The target was TsaE, a tRNA threonylcarbamoyladenosine biosynthesis protein from Bacillota.

Target sequence: MTERITNSPEETQELGASFAPLVASGGVIALFGGMGMGKTAFVRGLAAGLGLDAEVASPTFALVNDYGGRPPLVHFDMYRVTGWEDLYSTGFFDYLDAGAILAIEWSENIEAALPADAIRVYFSRLGESQRRIRWQAPARSV

Starting antibody Fv, numbered sequentially along each chain: VH: QVQLQESGPGLVKPSETLSLTCTVSGFDITRFELHWVRQAPGKGLEWLGVIDEFEDPYYNTPFTSRLTISVDTSKNQFSLKLSSVTAADTAVYYCAREVGGSFDHWGQGTLVTVSS VL: EIVLTQSPDFQSVTPKEKVTITCRASQSIDKNLHWYQQKPDQSPKLLIKHADILVSGIPSRFSGSGSGTDFTLTINSLEAEDAATYYCQQEYDKPLTFGQGTKLEIK

In silico complex, binder last:
């Protein structure tokens, strides 16, 4: 179990960037936590750590943003997903099968569909600018 | 389907420990925050505390010295122990699952009466 | 601790009328406010999450609005089965708190 306390959106972005090596060849980063916890800032950092010059924003009504790259970084917002039909319509399974890098906000809504090796990242509020960010994925090994 | 079910004694003597268990099914208990909420007869809802995905609890201020929340992942259960109970602890006790800040599934509730 | 104050405590209402229930927070909580319905002898049921998002399966006559400190639950054209107690709940900060409840009865 690992943990980081961040004191600003910029520190949350720095943490997101540090996850890039873990998924650079494809993989799933599943983000858990309520509204306003810094999940999108984390994805912005991840995109930067992958070397992408993308304007990262929460997908909102579009449900999915594809920021390119090889493999591509695909950013999901599962907030409105309520069942398997909704999940299928997002293209989630197609991107997963293609080996994309998936960054998934509101992963609580699709927890049963996450691969066992997904990196699960949990956000909680400690104060106005302070967030507690915890994850269970092991450190990268050689 | 997601289900939560409270169980435990309906009657507890003053000064003793109230002990309840919530049995869950339909989801991986280790992936969600799990809460206890109570409601005294004819009164509103009172949040007691939570245990998170890392088995770290957080208790509401009045209960910090008396309340223990724990999880047994092998049994798909989490539990509440409230020590040194009085008549003021008489309530319906609910367990609930949190998703993104709200409680999307609740148990049916169990009435616990504190009486000699 | 964030105090949520609901208004009114009790309201007797006529079917098909519009009902408005308010919840006021003691500090800004952005949209981290949720609404529940509780019928007698039942568990609470989530109606609205994050101030204004209707939960799947909840009738469209229910809606929510607000941000910051002032929040509203609206029932457009009340049905008989809407007689219940309604609670707001915040998760902006721990401890999580509920409003004191608003009881609606049908005339």
């Amino acid at each position: 179990m690992t943990e980081r306390i961040t004191n600003s959106p910029e520190e949350t972005q720095e943490l997101g960037a540090s996850f890039a090596p873990l998924v650079a060849s494809g993989g799933v980063i599943a983000l858990f936590g309520g509204m306003g916890m810094g999940k999108t800032a984390f994805v912005r950092g991840l995109a930067a750590g992958l070397g992408l010059d993308a304007e990262v924003a929460s997908p909102t009504f579009a449900l999915v943003n594809d920021y390119g790259g090889r493999p591509p970084l695909v950013h999901f917002d599962m907030y409105r997903v309520t069942g398997w039909e909704d999940l299928y319509s997002t293209g989630f399974f197609d991107y997963l099968d293609a080996g994309a890098i998936l960054a998934i906000e509101w992963s609580e809504n699709i927890e049963a569909a996450l691969p066992a090796d997904a990196i699960r990242v949990y956000f909680s509020r400690l104060g106005e600018s302070q967030r507690r960010i915890r994850w269970q994925a092991p450190a990268r090994s050689v | 389907q997601v289900q939560l079910q409270e169980s435990g004694p309906g009657l507890v003597k003053p000064s003793e420990t109230l002990s309840l268990t919530c049995t869950v099914s339909g989801f991986d208990i280790t992936r969600f925050e799990l809460h206890w909420v109570r409601q005294a007869p004819g009164k509103g809802l009172e949040w007691l505390g939570v245990i998170d995905e890392f088995e770290d609890p957080y208790y509401n201020t009045p209960f910090t010295s008396r309340l223990t929340i724990s999880v047994d992942t092998s049994k798909n259960q989490f539990s509440l122990k409230l020590s040194s109970v009085t008549a003021a602890d008489t309530a319906v006790y609910y367990c609930a699952r949190e998703v993104g800040g709200s409680f999307d599934h609740w148990g049916q509730g169990t009435l616990v009466t504190v009486s000699s | 601790e964030i105090v949520l104050t609901q208004s009114p405590d009790f309201q007797s209402v006529t079917p098909k009328e519009k009902v408005t229930i308010t919840c006021r927070a003691s500090q800004s909580i952005d949209k981290n406010l949720h609404w529940y319905q509780q019928k007698p002898d039942q568990s609470p049921k989530l109606l609205i999450k994050h101030a204004d998002i209707l939960v799947s399966g909840i009738p469209s006559r229910f809606s929510g609005s607000g941000s910051g400190t002032d929040f509203t639950l609206t029932i457009n054209s009340l049905e008989a089965e809407d007689a219940a107690t309604y609670y707001c709940q915040q998760e902006y900060d721990k401890p999580l708190t509920f409003g004191q409840g608003t009881k609606l009865e049908i005339k």

All structures and binding effects described here came from computation rather than measurement.

The first round introduced VH E33K + VH D56E, in CDR-H1 and CDR-H2. The starting design had no reliable placement on the target, so neither original residue had assignable contacts. Together, the mutations were predicted to favor binding strongly, and this variant became the running best. VH E56 formed salt bridges with target R132 and R134, while VH K33 made no consistent contact. The extra methylene of glutamate may have brought its carboxylate within reach of both arginines, although the contributions of the two mutations were not separated.

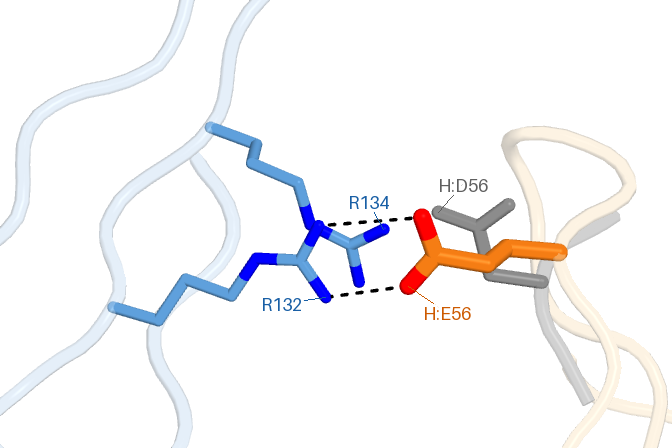
VH D56E beside target R132 and R134, with the old side chain in gray, the new one in orange and target residues in blue. Only one of the repeated predictions is pictured each time, with dashes for its possible hydrogen bonds; the text follows the consensus of the predictions, so the two can differ.

In the second round, VH D52Y replaced a CDR-H2 aspartate that was salt-bridged to target R134. Predicted affinity fell sharply, and the running best was retained. The variant could not be placed with confidence. Tyrosine probably both removed the charge complementing R134 and added bulk that was difficult to accommodate.

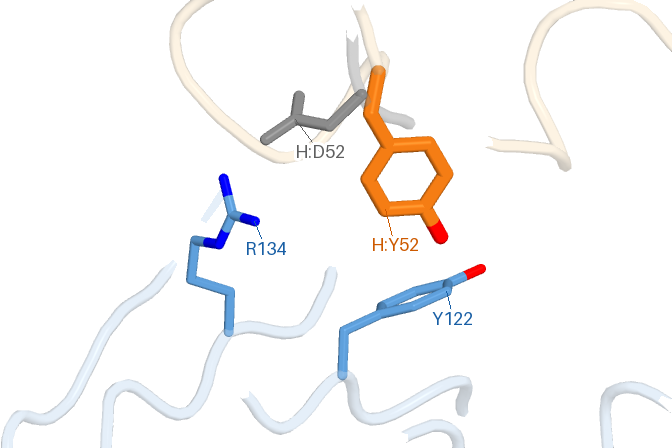
VH D52Y overlaid on the earlier design's pose, with target Y122 and R134.

The third round made VH F54P in the same loop, where the phenylalanine lay against target M1, Y122, R134 and W135. It was a loser for predicted binding by a wide margin, leaving no dependable pose. Proline lacks the broad aromatic surface and restricts the backbone, and either property could have accounted for the loss.

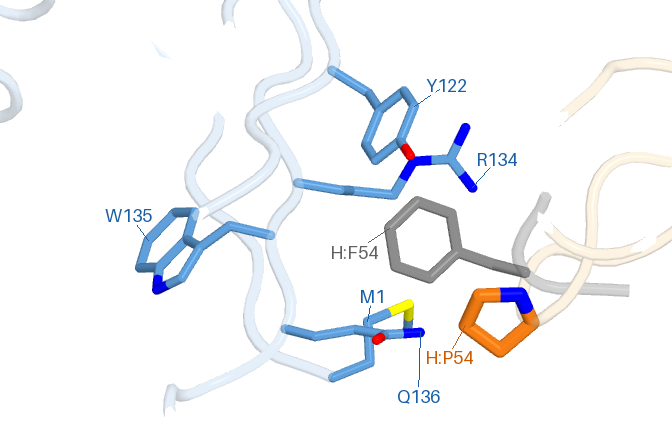
VH F54P overlaid on the earlier design's pose, among target M1, Y122, R134, W135 and Q136.

The fourth round tested VH F54Y, adding a hydroxyl to the ring that occupied this patch. The mutation was computed to disfavor binding strongly, and no binding orientation could be assigned. Aromatic character alone therefore seemed insufficient: the site may have lacked room for the hydroxyl, or a partner to compensate for its desolvation.

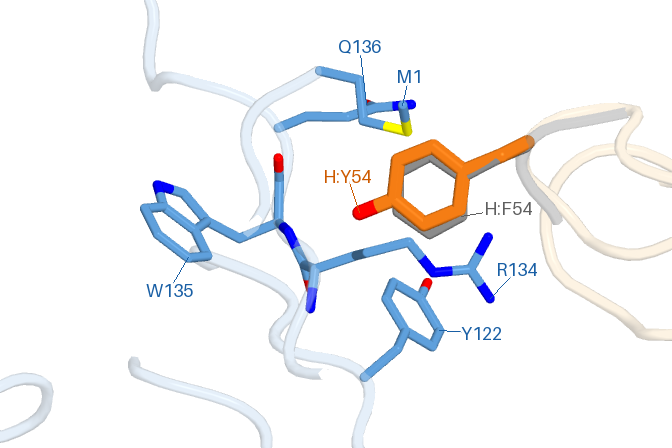
VH F54Y overlaid on the earlier design's pose, among target M1, Y122, R134, W135 and Q136.

The fifth round combined VH R31H + VH F54Y. Besides the phenylalanine patch, this involved a CDR-H1 arginine that formed a salt bridge with target E111 and rested against both it and the like-charged R120. Expected affinity dropped far below that of the running best, again without a trustworthy pose. Because VH F54Y had been damaging alone, the result showed only that the histidine did not rescue it.

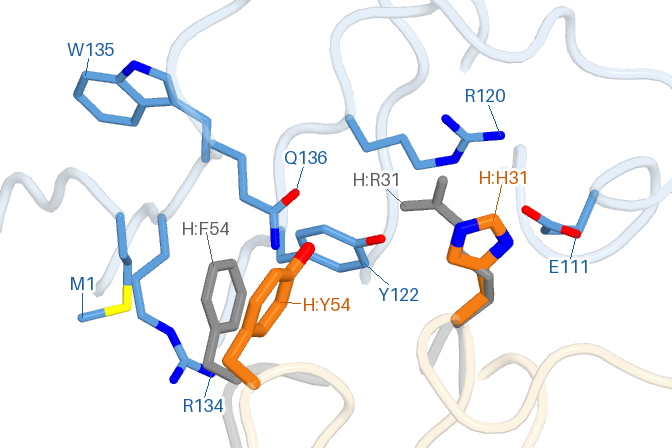
VH R31H + VH F54Y overlaid on the earlier design's pose, with target residues including E111, R120, Y122 and R134.

In the sixth round, VH D52E + VH E56D exchanged the lengths of two acids, the first paired with target R134 and the second with R132 and R134. The combination was a heavy loser for modelled binding and had no well-defined placement. Net charge was unchanged, which suggested that carboxylate position mattered, though either mutation could have been responsible.

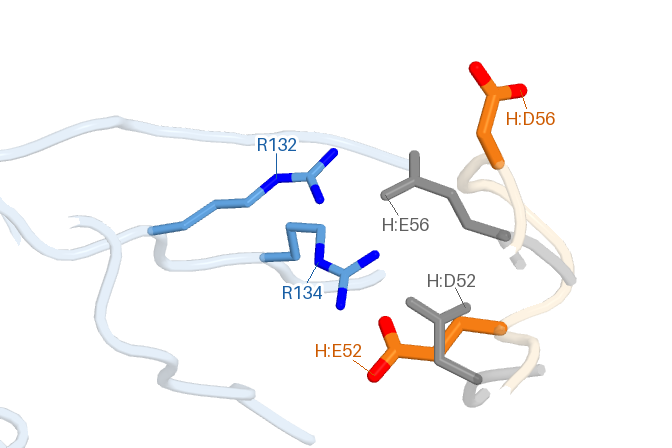
VH D52E + VH E56D overlaid on the earlier design's pose, with target R132 and R134.

The seventh round made VL V55M at a CDR-L2 position with no persistent target contact. It was predicted to favor binding and was carried into the running best. The methionine did not engage the target either, but nearby residues now did: framework VL K49 hydrogen-bonded to target N109, VL D52 formed a salt bridge with target R80, and VL I53 settled against that arginine. The benefit was plausibly indirect, arising from a shift in how the loop sat.

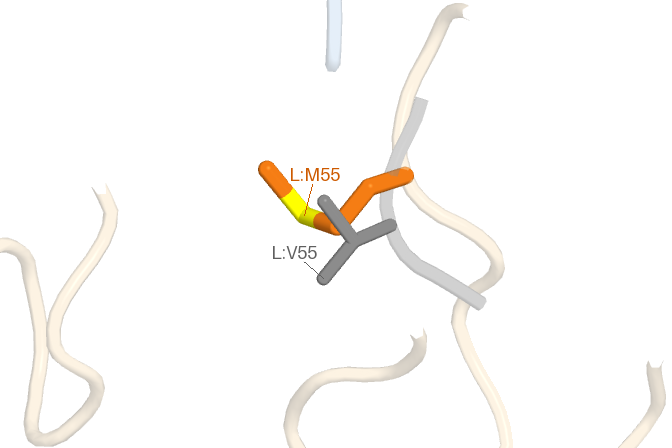
VL V55M, with no target residue near enough to be drawn.

In the eighth round, VH V99H replaced a CDR-H3 valine that rested on target E108. Computed affinity slipped, and the valine was kept. Histidine maintained that packing and added a hydrogen bond to the E108 backbone, while VL H50 lost contact with target M35. The cost of fitting a larger, more polar side chain may have outweighed the new bond.

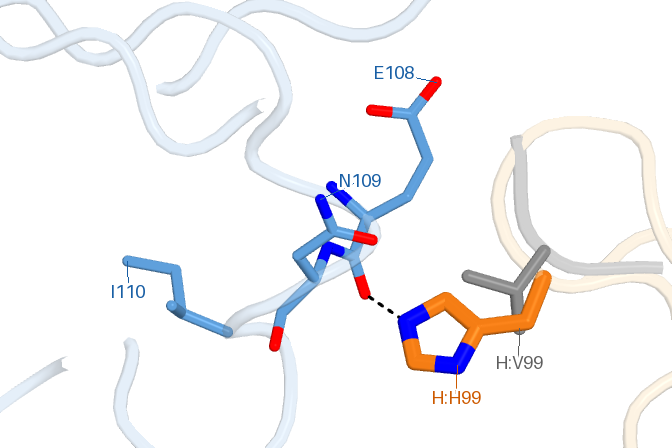
VH V99H beside target E108, N109 and I110.

The ninth round introduced VL H50F, at a CDR-L2 histidine touching target M35, Y79 and W106. For predicted binding, it lost to the running best by a large margin. Phenylalanine retained Y79 and W106 but not M35. So small a contact change did not readily explain the result, although the smaller, polar imidazole may have suited this site better.

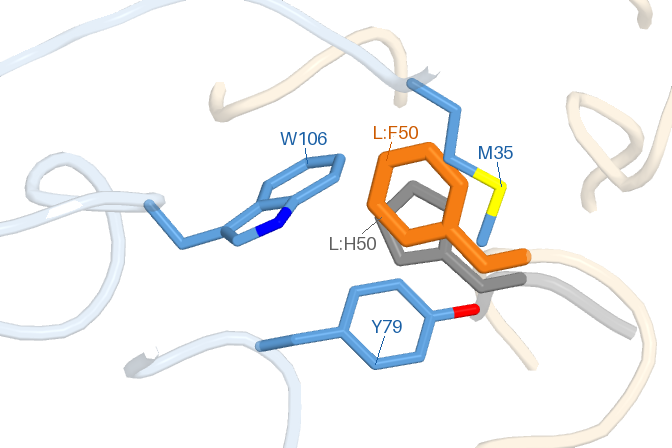
VL H50F beside target M35, Y79 and W106.

The tenth round paired VH R31Q + VH D52K. In the running best, VH R31 lay against target E111 and R120 and hydrogen-bonded to Q136, while VH D52 was paired with target R134. The mutations were expected to disfavor binding strongly, and no credible pose remained. Placing lysine beside R134 probably turned attraction into repulsion, but the effect of the glutamine could not be distinguished.

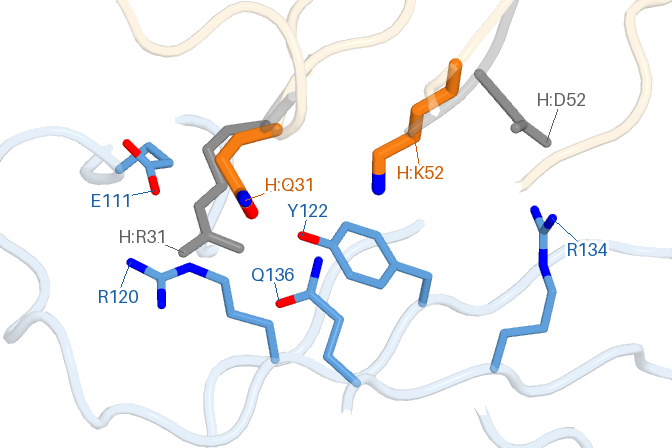
VH R31Q + VH D52K overlaid on the earlier design's pose, with target E111, R120, Y122, R134 and Q136.

The eleventh round made VH V99F, again at the valine contacting target E108. With this mutation, modelled affinity declined steeply. The ring touched target E108 and N109, VL D30 reached target M35, and VL H50 gained a backbone hydrogen bond with target Y79. However, VH R31 lost its packing against target E111, and VL H50 against M35. As with histidine, added bulk appeared to rearrange the surrounding interface unfavorably.

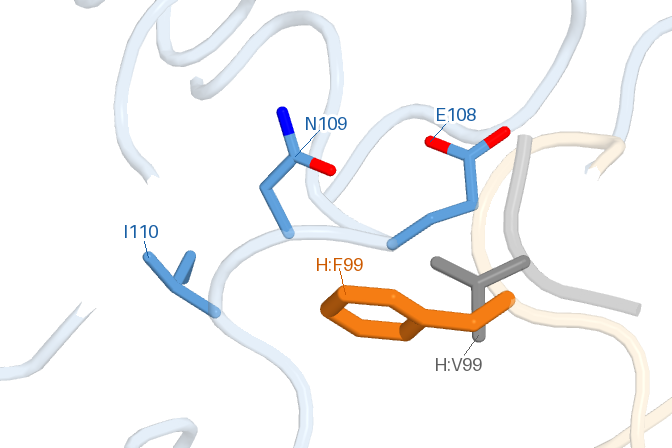
VH V99F beside target E108, N109 and I110.

The twelfth round tested VH R31L + VL Y92D. The arginine contacted target E111, R120 and Q136, and the CDR-L3 tyrosine held target R125 through packing and a backbone hydrogen bond. The pair was a decisive loser for computed binding. Leucine still touched E111 and R120 but lacked the Q136 hydrogen bond, the aspartate made no lasting contact, and VL K31 and VL H50 both separated from target M35. Either mutation might have driven the decline, but an acid at VL 92 did not simply pair with the nearby arginine.

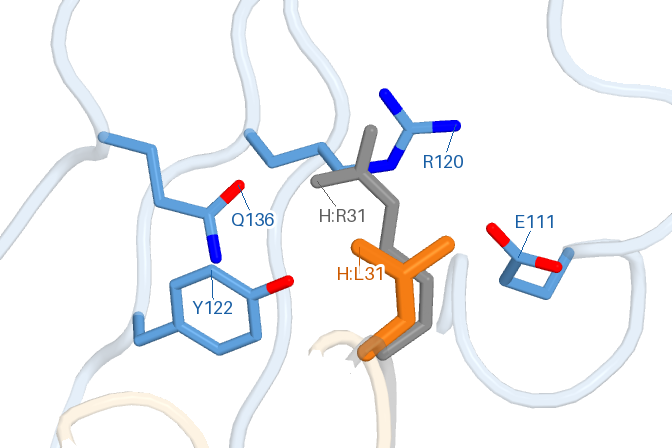
VH R31L beside target E111, R120, Y122 and Q136.

In the thirteenth round, VH P57T replaced a CDR-H2 proline that had no regular contact with the target. It was predicted to favor binding and joined the running best. Threonine likewise made no sustained contact, and VL H50 lost target M35, so the contacts did not explain the gain; that M35 contact was apparently dispensable. Removing proline may have relaxed the backbone next to VH E56.

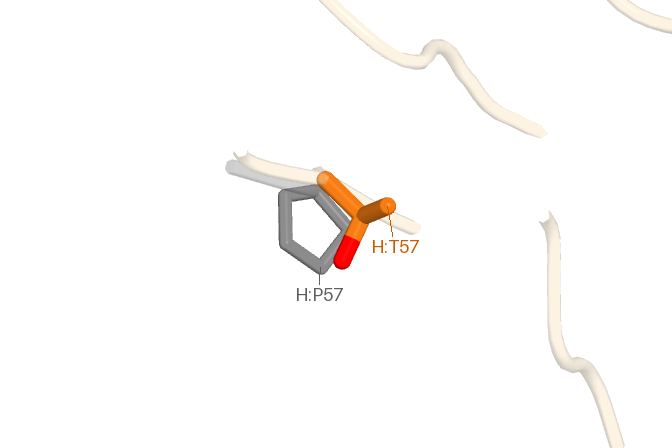
VH P57T, with no target residue near enough to be drawn.

The fourteenth round combined VH D52G + VH V99L, altering the salt bridge partner of target R134 and the valine against target E108. Expected affinity fell markedly, the placement became uncertain, and the running best stood. Loss of the carboxylate and enlargement of the valine both resembled earlier unfavorable changes, but neither was isolated here.

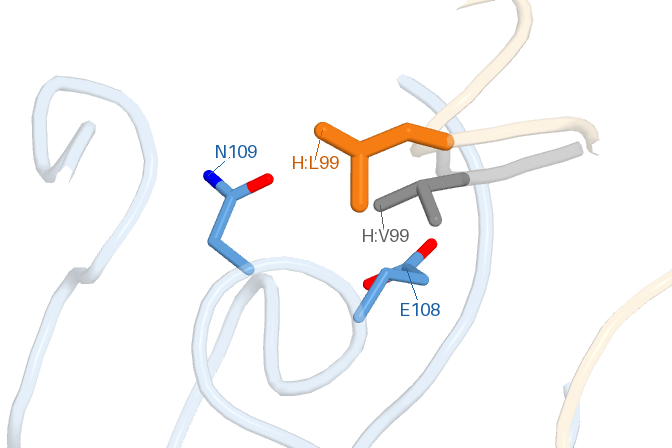
VH V99L beside target E108 and N109.

The best design overall carried VH E33K + VH D56E + VH P57T + VL V55M. It had a confidently modelled interface and was predicted to bind far better than the starting design.

Final sequence: VH: QVQLQESGPGLVKPSETLSLTCTVSGFDITRFKLHWVRQAPGKGLEWLGVIDEFEETYYNTPFTSRLTISVDTSKNQFSLKLSSVTAADTAVYYCAREVGGSFDHWGQGTLVTVSS VL: EIVLTQSPDFQSVTPKEKVTITCRASQSIDKNLHWYQQKPDQSPKLLIKHADILMSGIPSRFSGSGSGTDFTLTINSLEAEDAATYYCQQEYDKPLTFGQGTKLEIK

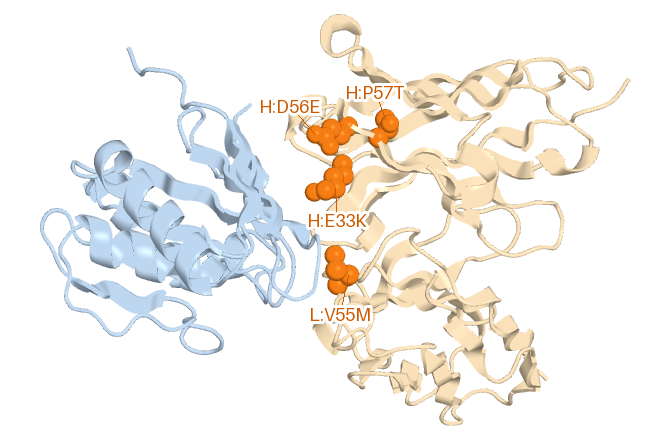
The final complex, with the target in pale blue, the binder in pale orange and side chains differing from the start as orange spheres.

Taken together, the predictions favored a CDR-H2 that met the target's basic strand residues with precisely placed acids: aspartate at VH 52 for R134, and glutamate at VH 56 for R132 and R134. Between them, phenylalanine at VH 54 suited the target patch around M1, Y122 and W135. A compact valine was preferred at VH 99 against target E108, and histidine at VL 50 against target Y79 and W106. The best model also placed VH R31 against target E111 and R120, VL D52 and VL I53 against target R80, and VL Y92 and VL D93 against target R125, although none of these was varied alone. Methionine at VL 55 and threonine at VH 57 were favored without direct contact. The predictions argued against removing or resizing the CDR-H2 acids, putting proline or tyrosine at VH 54, introducing rings at VH 99, or placing phenylalanine at VL 50.